The target surface covered by the binder combined a helix face, strands bearing aromatic and charged side chains, and loops with exposed prolines. It belonged to anhydro-N-acetylmuramic acid kinase from Shimia, and the sequence used may represent one domain of that protein.

Target sequence: MRLNTASFETSRLLVRACRLQDASALTNLMTPSISKWVAAWPTPLTLEATKSILTAAINAAQDGLAFGAVVIAKDTQHIIGWCKLDISESHAELGYWIGEAYQRNGFALELSQGAIAFTFEDLKLDVLRAGAQVENIGSLALLKKLGMTRQNQQSVWAPARKRFEMCEFWSLTSTT

The starting minibinder, 65 residues long: SEEEGFLFFLRQLYRDFKAAAAEAEAAGDAERLRRVRKRMPQKFNFLLYMFQPDYPDFDPEQVFQ

Folding the sequences together gives this model.
């Protein structure tokens, strides 16, 4: 599978491999309320920093190491968020964020369910992993709702905030 | 300090990549070894480019010492 041209869909979302021209939309979506929960997306976010994130994701996709994607609302065709699957051995690690204006509409759950299906069915990996800061009650509740199993807590360096943060890691294993 | 935290993070990442490469090599898994060797410089170059400017006295060579 070519990750730099891959996509998946949900009922309301198109999740497609990112392109450099996506940088302006992602830059404009970023807020401190989003950034505080994602380790490598600083605020204020510059267009230059966004281009660096996208370039890294595109290069990793060319080498089969990650799926870096924009999340598009089908009804408006607007970019509303970000999704990344980092691929290691037999597992993928899911990270995402949804623009503040689009939160609390069930998109995070819908996106994550789509990413699980893509990981198991299209990438043919056995395990999906995800983590969140222990203070991120909403994200942890979502991981539980997805049927994931809590694994451990680790202190993780967040480059965007220049500090160690306690994170809780969860996993989901493919039954098929 | 914040710089010391950043250095610690990068050193741990480097050790994790070296361990992953050694495991792939010991297993004779050439495809896994190739992936690890590609992933390391991509990840390091991204992190240094994005975050090294926050630390004007930071010397990247310290990561590999």
């Amino acid at each position: 599978m070519r990750l730099n041209t891959a996509s998946f869909e949900t009922s309301r979302l198109l999740v497609r491999a990112c392109r450099l021209q996506d940088a302006s939309a992602l830059t404009n979506l970023m807020t401190p309320s989003i950034s505080k929960w994602v380790a490598a997306w600083p605020t204020p976010l510059t267009l230059e920093a966004t281009k660096s994130i996208l370039t890294a994701a595109i290069n990793a996709a060319q080498d089969g190491l990650a799926f870096g994607a924009v999340v598009i609302a089908k009804d408006t065709q607007h970019i509303i968020g970000w999704c990344k699957l980092d691929i290691s051995e037999s597992h993928a690690e899911l990270g995402y964020w949804i623009g503040e204006a689009y939160q609390r509409n069930g998109f995070a759950l819908e996106l994550s369910q789509g990413a699980i299906a893509f990981t198991f069915e299209d990438l043919k990996l056995d395990v999906l992993r995800a983590g969140a800061q222990v203070e991120n009650i909403g994200s942890l509740a979502l991981l539980k709702k997805l049927g994931m199993t809590r694994q451990n807590q680790q202190s993780v360096w967040a480059p965007a905030r220049k500090r160690f943060e306690m994170c809780e890691f969860w996993s989901l294993t493919s039954t098929t | 300090s914040e710089e010391e935290g950043f250095l610690f993070f990068l050193r741990q990442l480097y050790r994790d990549f070296k361990a992953a490469a050694a495991e792939a090599e010991a297993a004779g898994d050439a495809e896994r070894l190739r992936r690890v060797r590609k992933r390391m410089p991509q990840k390091f170059n991204f992190l240094l480019y994005m975050f090294q400017p926050d630390y004007p006295d930071f010397d990247p060579e310290q990561v590999f010492q």

All structures and binding changes described here were predicted by a computational model, not observed in experiments.

At the start, the binder's first helix laid phenylalanines against target Trp157, Pro159 and Phe164. Its second helix offered polar side chains around target Asp63 and nonpolar ones around target Ile53. Each trial made substitutions in the best binder so far, called the template, and was compared with it.

Trial 1 combined Ala27→Glu, Gln42→Glu and Pro60→Ser, one in each binder helix. Only Gln42 had steady contacts, resting against target Asn59 and hydrogen bonding to Asp63. Predicted binding was reduced, and the model could not place the binder with confidence. Glu42 may have been repelled by the target's aspartate, although the other substitutions could have contributed.

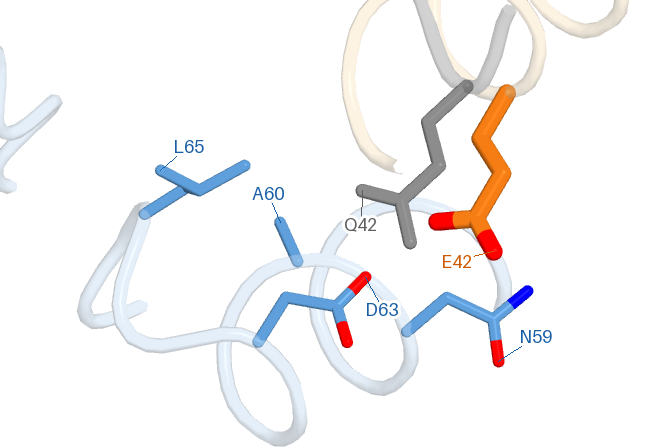
Gln42→Glu near target Asn59 and Asp63, with the old side chain gray, the new one orange and target residues blue. Each close-up shows one of several predicted models, with close polar atoms joined by dashes; the discussion ignores those that don't recur across predictions.

Trial 2 made Gly5→Ala in the first helix, where the glycine only grazed target Trp157 and Phe164. The variant was inferior by the score. No reliable complex emerged, so it was unclear why an added methyl group, which usually favors a helix, was unhelpful in this template.

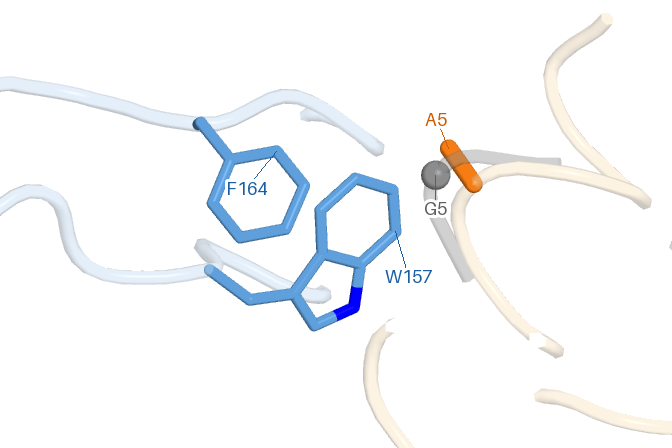
Gly5→Ala beside target Trp157 and Phe164.

Trial 3 brought together Phe6→Tyr, Leu47→Ile and Met50→Tyr. Phe6 lay against target Trp157, Leu47 brushed target Pro159, and Met50 nestled among target Pro42, Ala49, Ser52 and Ile53. The modelled interaction got weaker, and its geometry was uncertain. A rigid tyrosine might have fitted poorly where flexible methionine had been, but its effect was not isolated.

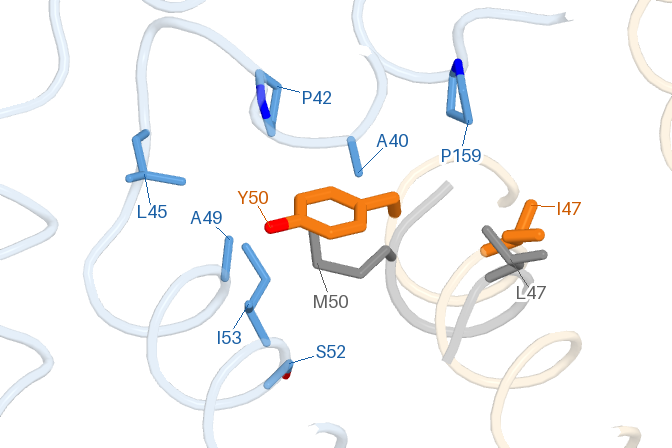
Met50→Tyr and Leu47→Ile with target Pro42, Ser52, Ile53 and Pro159.

Trial 4 tested Pro53→Lys late in the second helix, where the proline had no lasting contact with the target. By the model, this design was less likely to bind. There was no dependable structure to explain why, though losing proline's constraint on the backbone could have altered the end of the helix.

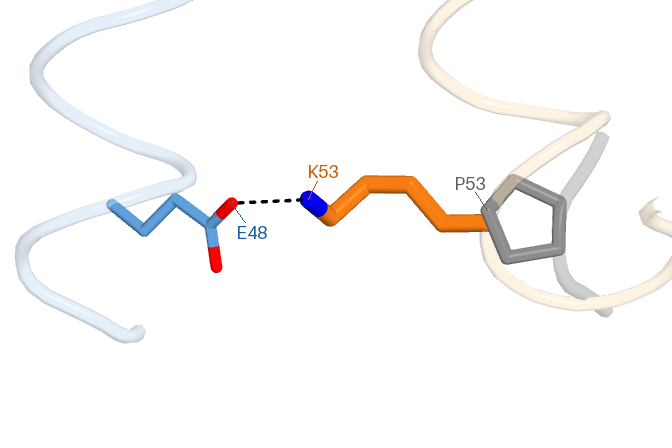
Pro53→Lys near target Glu48.

In trial 5 the substitutions were Glu2→Ser, Phe46→Ile and Phe51→Val. On the target, Glu2 had touched Lys162, Phe46 had covered Ser52, Ile53 and Ala56, and Phe51 had met Ala40 and Pro159. The result was inferior by the score and gave no trustworthy arrangement of the chains. Exchanging broad rings for smaller, beta-branched side chains may have cost both buried surface and helix stability.

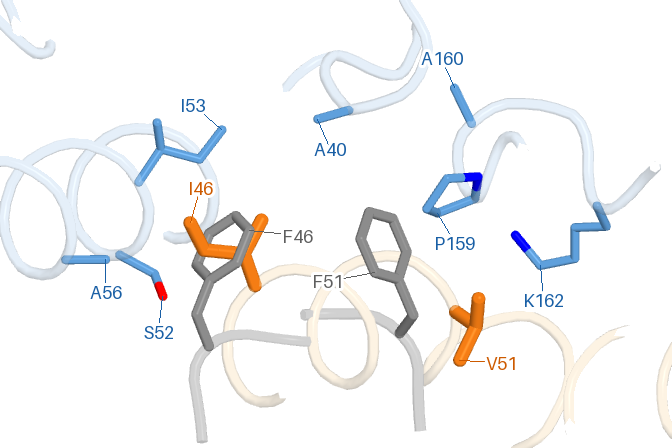
Phe46→Ile and Phe51→Val with target Ala40, Ile53, Ala56 and Pro159.

Trial 6 introduced Lys18→Ser at a first-helix position with no steady partner on the target. Predicted binding was reduced. The binder's placement was uncertain, and the original contacts offered no explanation.

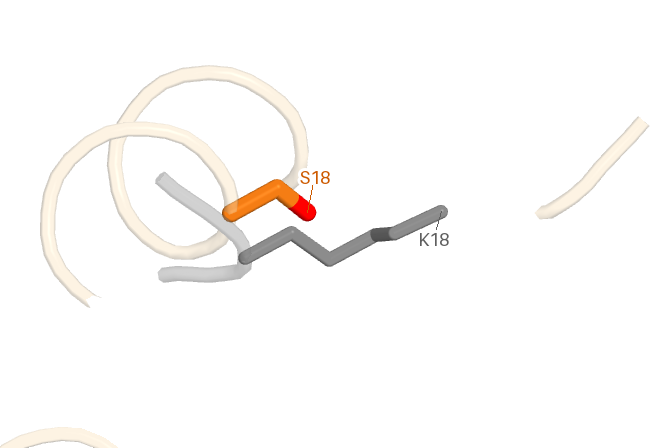
Lys18→Ser, with no target residue near enough to be drawn.

Trial 7 joined Phe8→Leu, Arg39→Val and Gln42→Arg. Phe8 rested on target Phe164, while Arg39 lay along target Leu65 and hydrogen bonded to the backbone of Ile87. Gln42 engaged target Asn59 and Asp63. The modelled interaction became weaker, leaving no new contacts that could be trusted. Valine's side chain could not have supplied arginine's hydrogen bond, which was one of several possible causes.

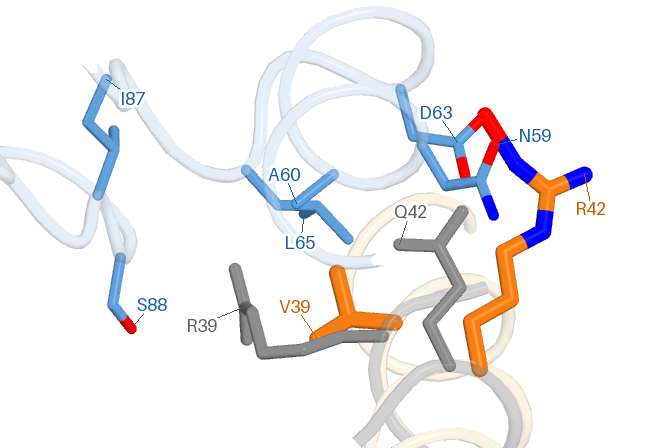
Arg39→Val and Gln42→Arg with target Asn59, Asp63, Leu65 and Ile87.

Trial 8 made Lys38→Met in the second helix, where the lysine formed a salt bridge with target Asp63. The model rated the variant less likely to bind and did not settle on a complex. Methionine resembles lysine in length but lacks its charge, suggesting that the ion pair mattered.

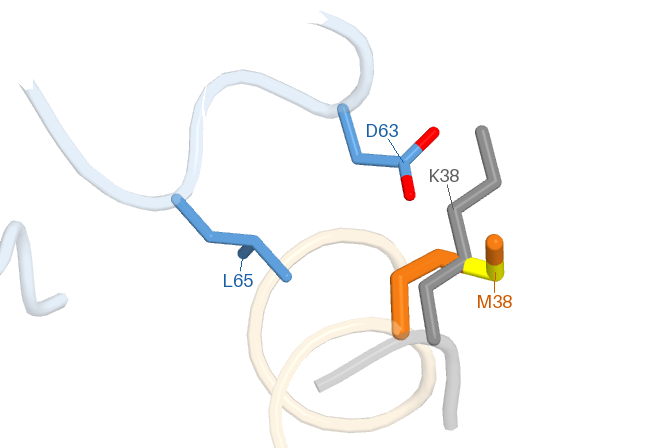
Lys38→Met beside target Asp63 and Leu65.

Trial 9 applied Phe8→Gly to the first-helix ring that leaned on target Phe164. By the score, it was inferior. No convincing bound structure was obtained, but glycine would be expected to give up the aromatic contact and make the helix more flexible.

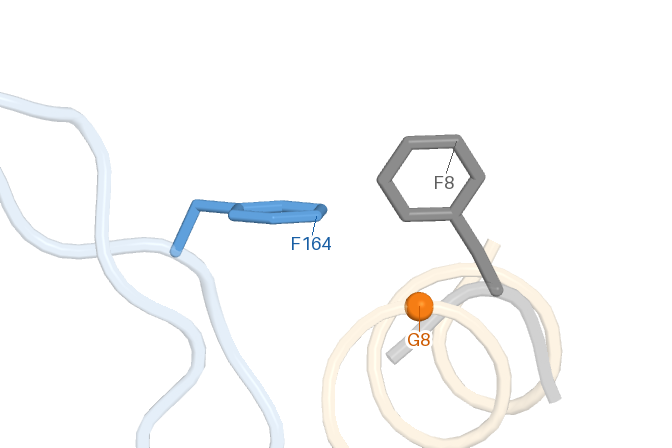
Phe8→Gly next to target Phe164.

Trial 10 changed the second helix through Arg32→His, Phe46→Asp and Tyr49→Leu. Arg32 had touched target Glu89, Phe46 the patch around target Ile53, and Tyr49 target Ser52. Predicted binding was reduced, with the binding mode unresolved. Asp46 was a plausible contributor, since burying a carboxylate against a largely nonpolar surface strips away its water with little in return.

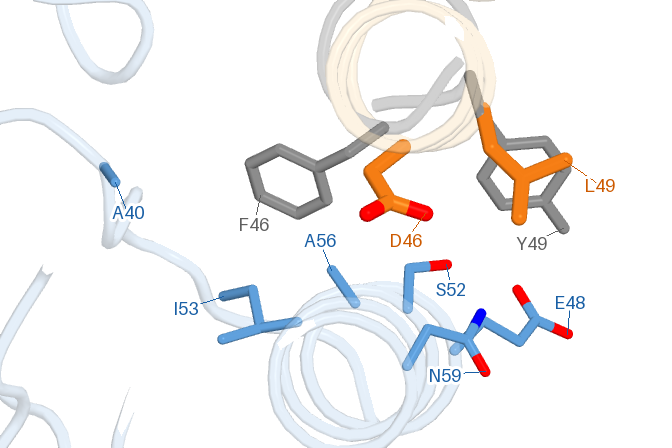
Phe46→Asp and Tyr49→Leu with target Ser52, Ile53 and Ala56.

Trial 11 paired Arg32→His with Arg39→Asn and Gln42→Val. The original side chains had reached target Glu89, Leu65 and Ile87, and Asn59 and Asp63, respectively. A weaker modelled interaction resulted, again without a reliable placement. The shorter replacements may have fallen short of these partners, and valine had no side-chain donor for target Asp63.

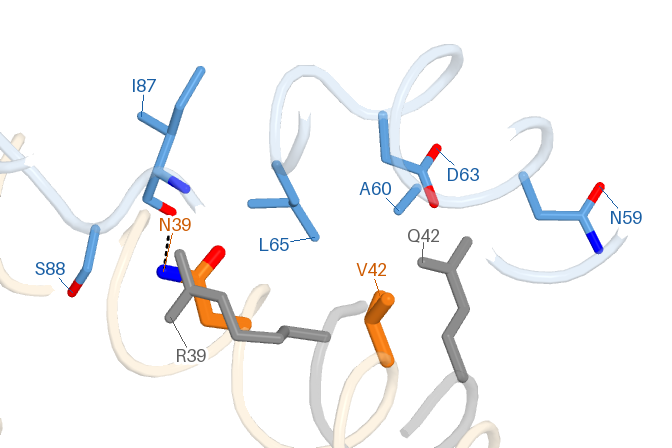
Arg39→Asn and Gln42→Val with target Asn59, Asp63, Leu65 and Ile87.

Trial 12 combined Lys18→Ser, Gln42→His and Leu47→Tyr, with the starting design still the template. Lys18 had no steady contact, Gln42 met target Asn59 and Asp63, and Leu47 only skimmed target Pro159. This design was far superior by the score and became the template, carrying all three substitutions forward.

His42 kept the contact with target Asn59 and the hydrogen bond to Asp63 while also reaching Leu65. Tyr47 settled against target Pro159, and Ser18 still had no regular partner. Elsewhere, binder Lys43 gained a salt bridge to target Asp86 and binder Phe46 met target Ala40, while binder Arg35 left target Leu65. Histidine offers both a hydrogen-bond donor and a flat face, and aromatic rings often sit well on proline, so closer packing was a reasonable explanation. Neither ring was tested alone, however, and Lys18→Ser by itself had been unfavorable.

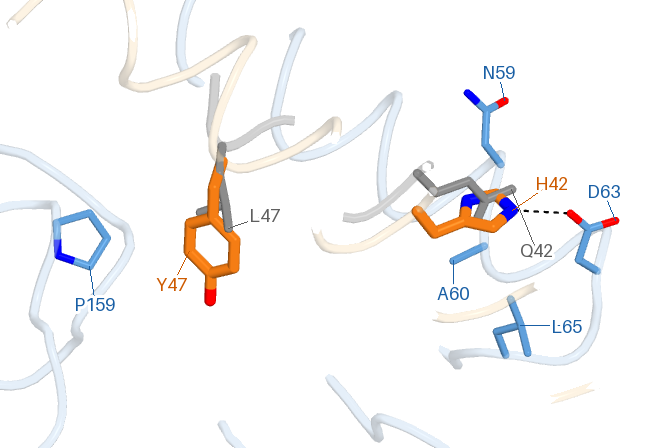
Gln42→His and Leu47→Tyr with target Asn59, Asp63, Leu65 and Pro159.

Trial 13 applied Gly5→Ala to this template, whose glycine made only glancing contact with target Trp157 and Phe164. Predicted binding was improved, and the substitution was kept in the new template.

Ala5 sat against target Trp157, as did binder Tyr47. Binder Phe9 reached target Phe164, and binder Arg39 made the hydrogen bond to the target Ile87 backbone also seen at the start. In exchange, binder Phe46 lost target Ala56, and binder Met50 lost target Ala49 and Ile53. The same substitution had reduced predicted binding in trial 2, so the methyl group perhaps filled a useful space only once the substitutions of trial 12 had seated the binder.

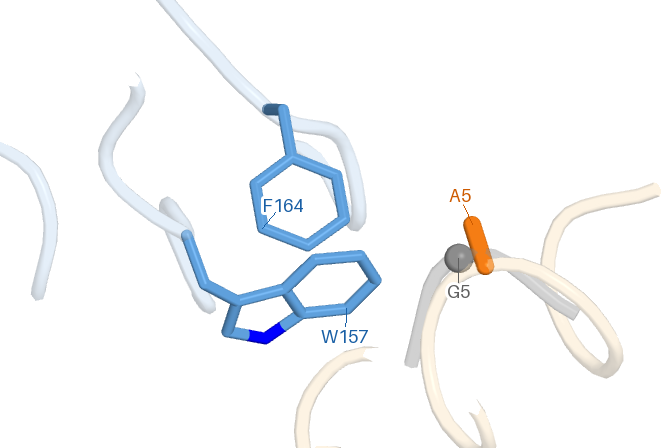
Gly5→Ala beside target Trp157 and Phe164.

Trial 14 made Met40→Gln, Gln52→Leu and Pro53→Lys, all at second-helix positions without persistent target contacts. The modelled interaction got much weaker. Lys53 formed a salt bridge with target Glu48, binder His42 pressed against target Asp63, and binder Phe46 traded target Ala40 for Ala56. Meanwhile, binder Arg35 lost its hydrogen bonds to the backbone of target Gly64 and Ile87. The substitutions may have shifted the helix or disturbed the binder's own packing, at a cost that a new salt bridge could not repay.

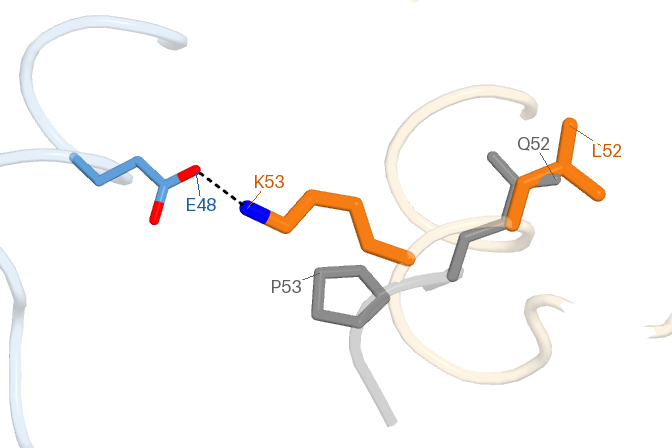
Pro53→Lys and Gln52→Leu near target Glu48.

Trial 15 comprised Phe9→Tyr, Met50→Phe and Pro53→Arg. In the template, Phe9 lay on target Trp157 and Phe164, Met50 lay on target Pro42 and Pro159, and Pro53 had no steady partner. The variant was far less likely to bind, by the model, and could not be positioned reliably. Crowding by the larger side chains or loss of the proline might have been responsible, but these could not be separated.

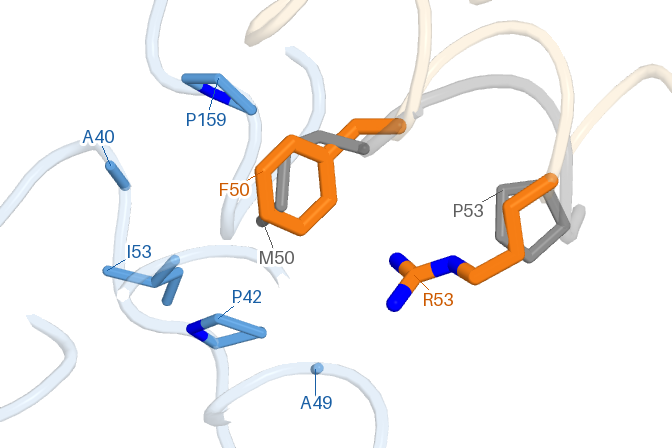
Met50→Phe and Pro53→Arg with target Pro42, Ile53 and Pro159.

Trial 16 reversed a second-helix charge with Lys43→Asp. The lysine formed a salt bridge with target Asp86 but also lay close to the positive charge of target Lys84. Predicted binding was essentially unchanged, and the template was retained. Asp43 made no lasting target contact, so an attraction and a repulsion may have been removed together, roughly cancelling.

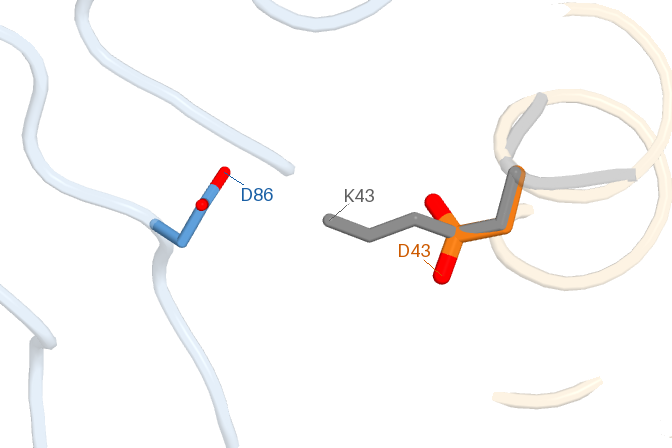
Lys43→Asp near target Asp86.

Trial 17 tested Phe64→Tyr in the third helix, where the phenylalanine did not steadily touch the target. The two designs were comparable by the score, and the substitution was not carried forward. Tyr64 likewise found no target partner, which probably left its added hydroxyl with little to contribute.

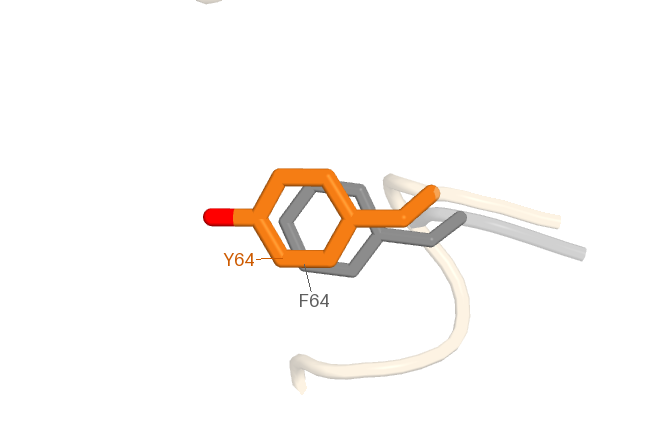
Phe64→Tyr, with no target residue near enough to be drawn.

The best design overall came from trial 13. It carried Gly5→Ala, Lys18→Ser, Gln42→His and Leu47→Tyr, had a confidently modelled interface, and showed greatly improved predicted binding relative to the start.

Final sequence: SEEEAFLFFLRQLYRDFSAAAAEAEAAGDAERLRRVRKRMPHKFNFYLYMFQPDYPDFDPEQVFQ

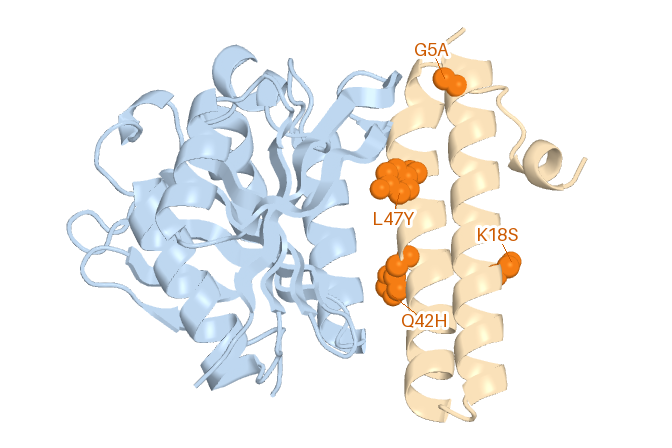
The whole final complex, with the target pale blue, the binder pale orange and side chains that differ from the start as orange spheres.

Against this target, the predictions favored nonpolar and aromatic packing over Trp157, Pro159 and Phe164. The binder supplied it through Phe6, Phe8, Phe9, Tyr47 and Phe51, with a small alanine at position 5 helping only in the later template. Next to that cluster, aromatic Phe46 covered target Ala40 and Ile53, and flexible Met50 spanned target Pro42 and Pro159.

Around target Asp63 and the neighboring backbone, the predictions favored positive charges and hydrogen-bond donors: lysine at binder position 38, histidine at 42, and long arginines at 35 and 39. Binder Asp54 paired with target Lys162 but was never varied, whereas the salt bridge from binder position 43 appeared dispensable.

The model disfavored removing the binder's ring at position 8 or its charge at 38, and every design that replaced binder Pro53 was inferior by the score, although that residue had no steady target contact. Predictions also went against acids at binder positions 42 and 46, short side chains at 39 and aromatic rings at 50, but those cautions were less certain because they came only from combined substitutions.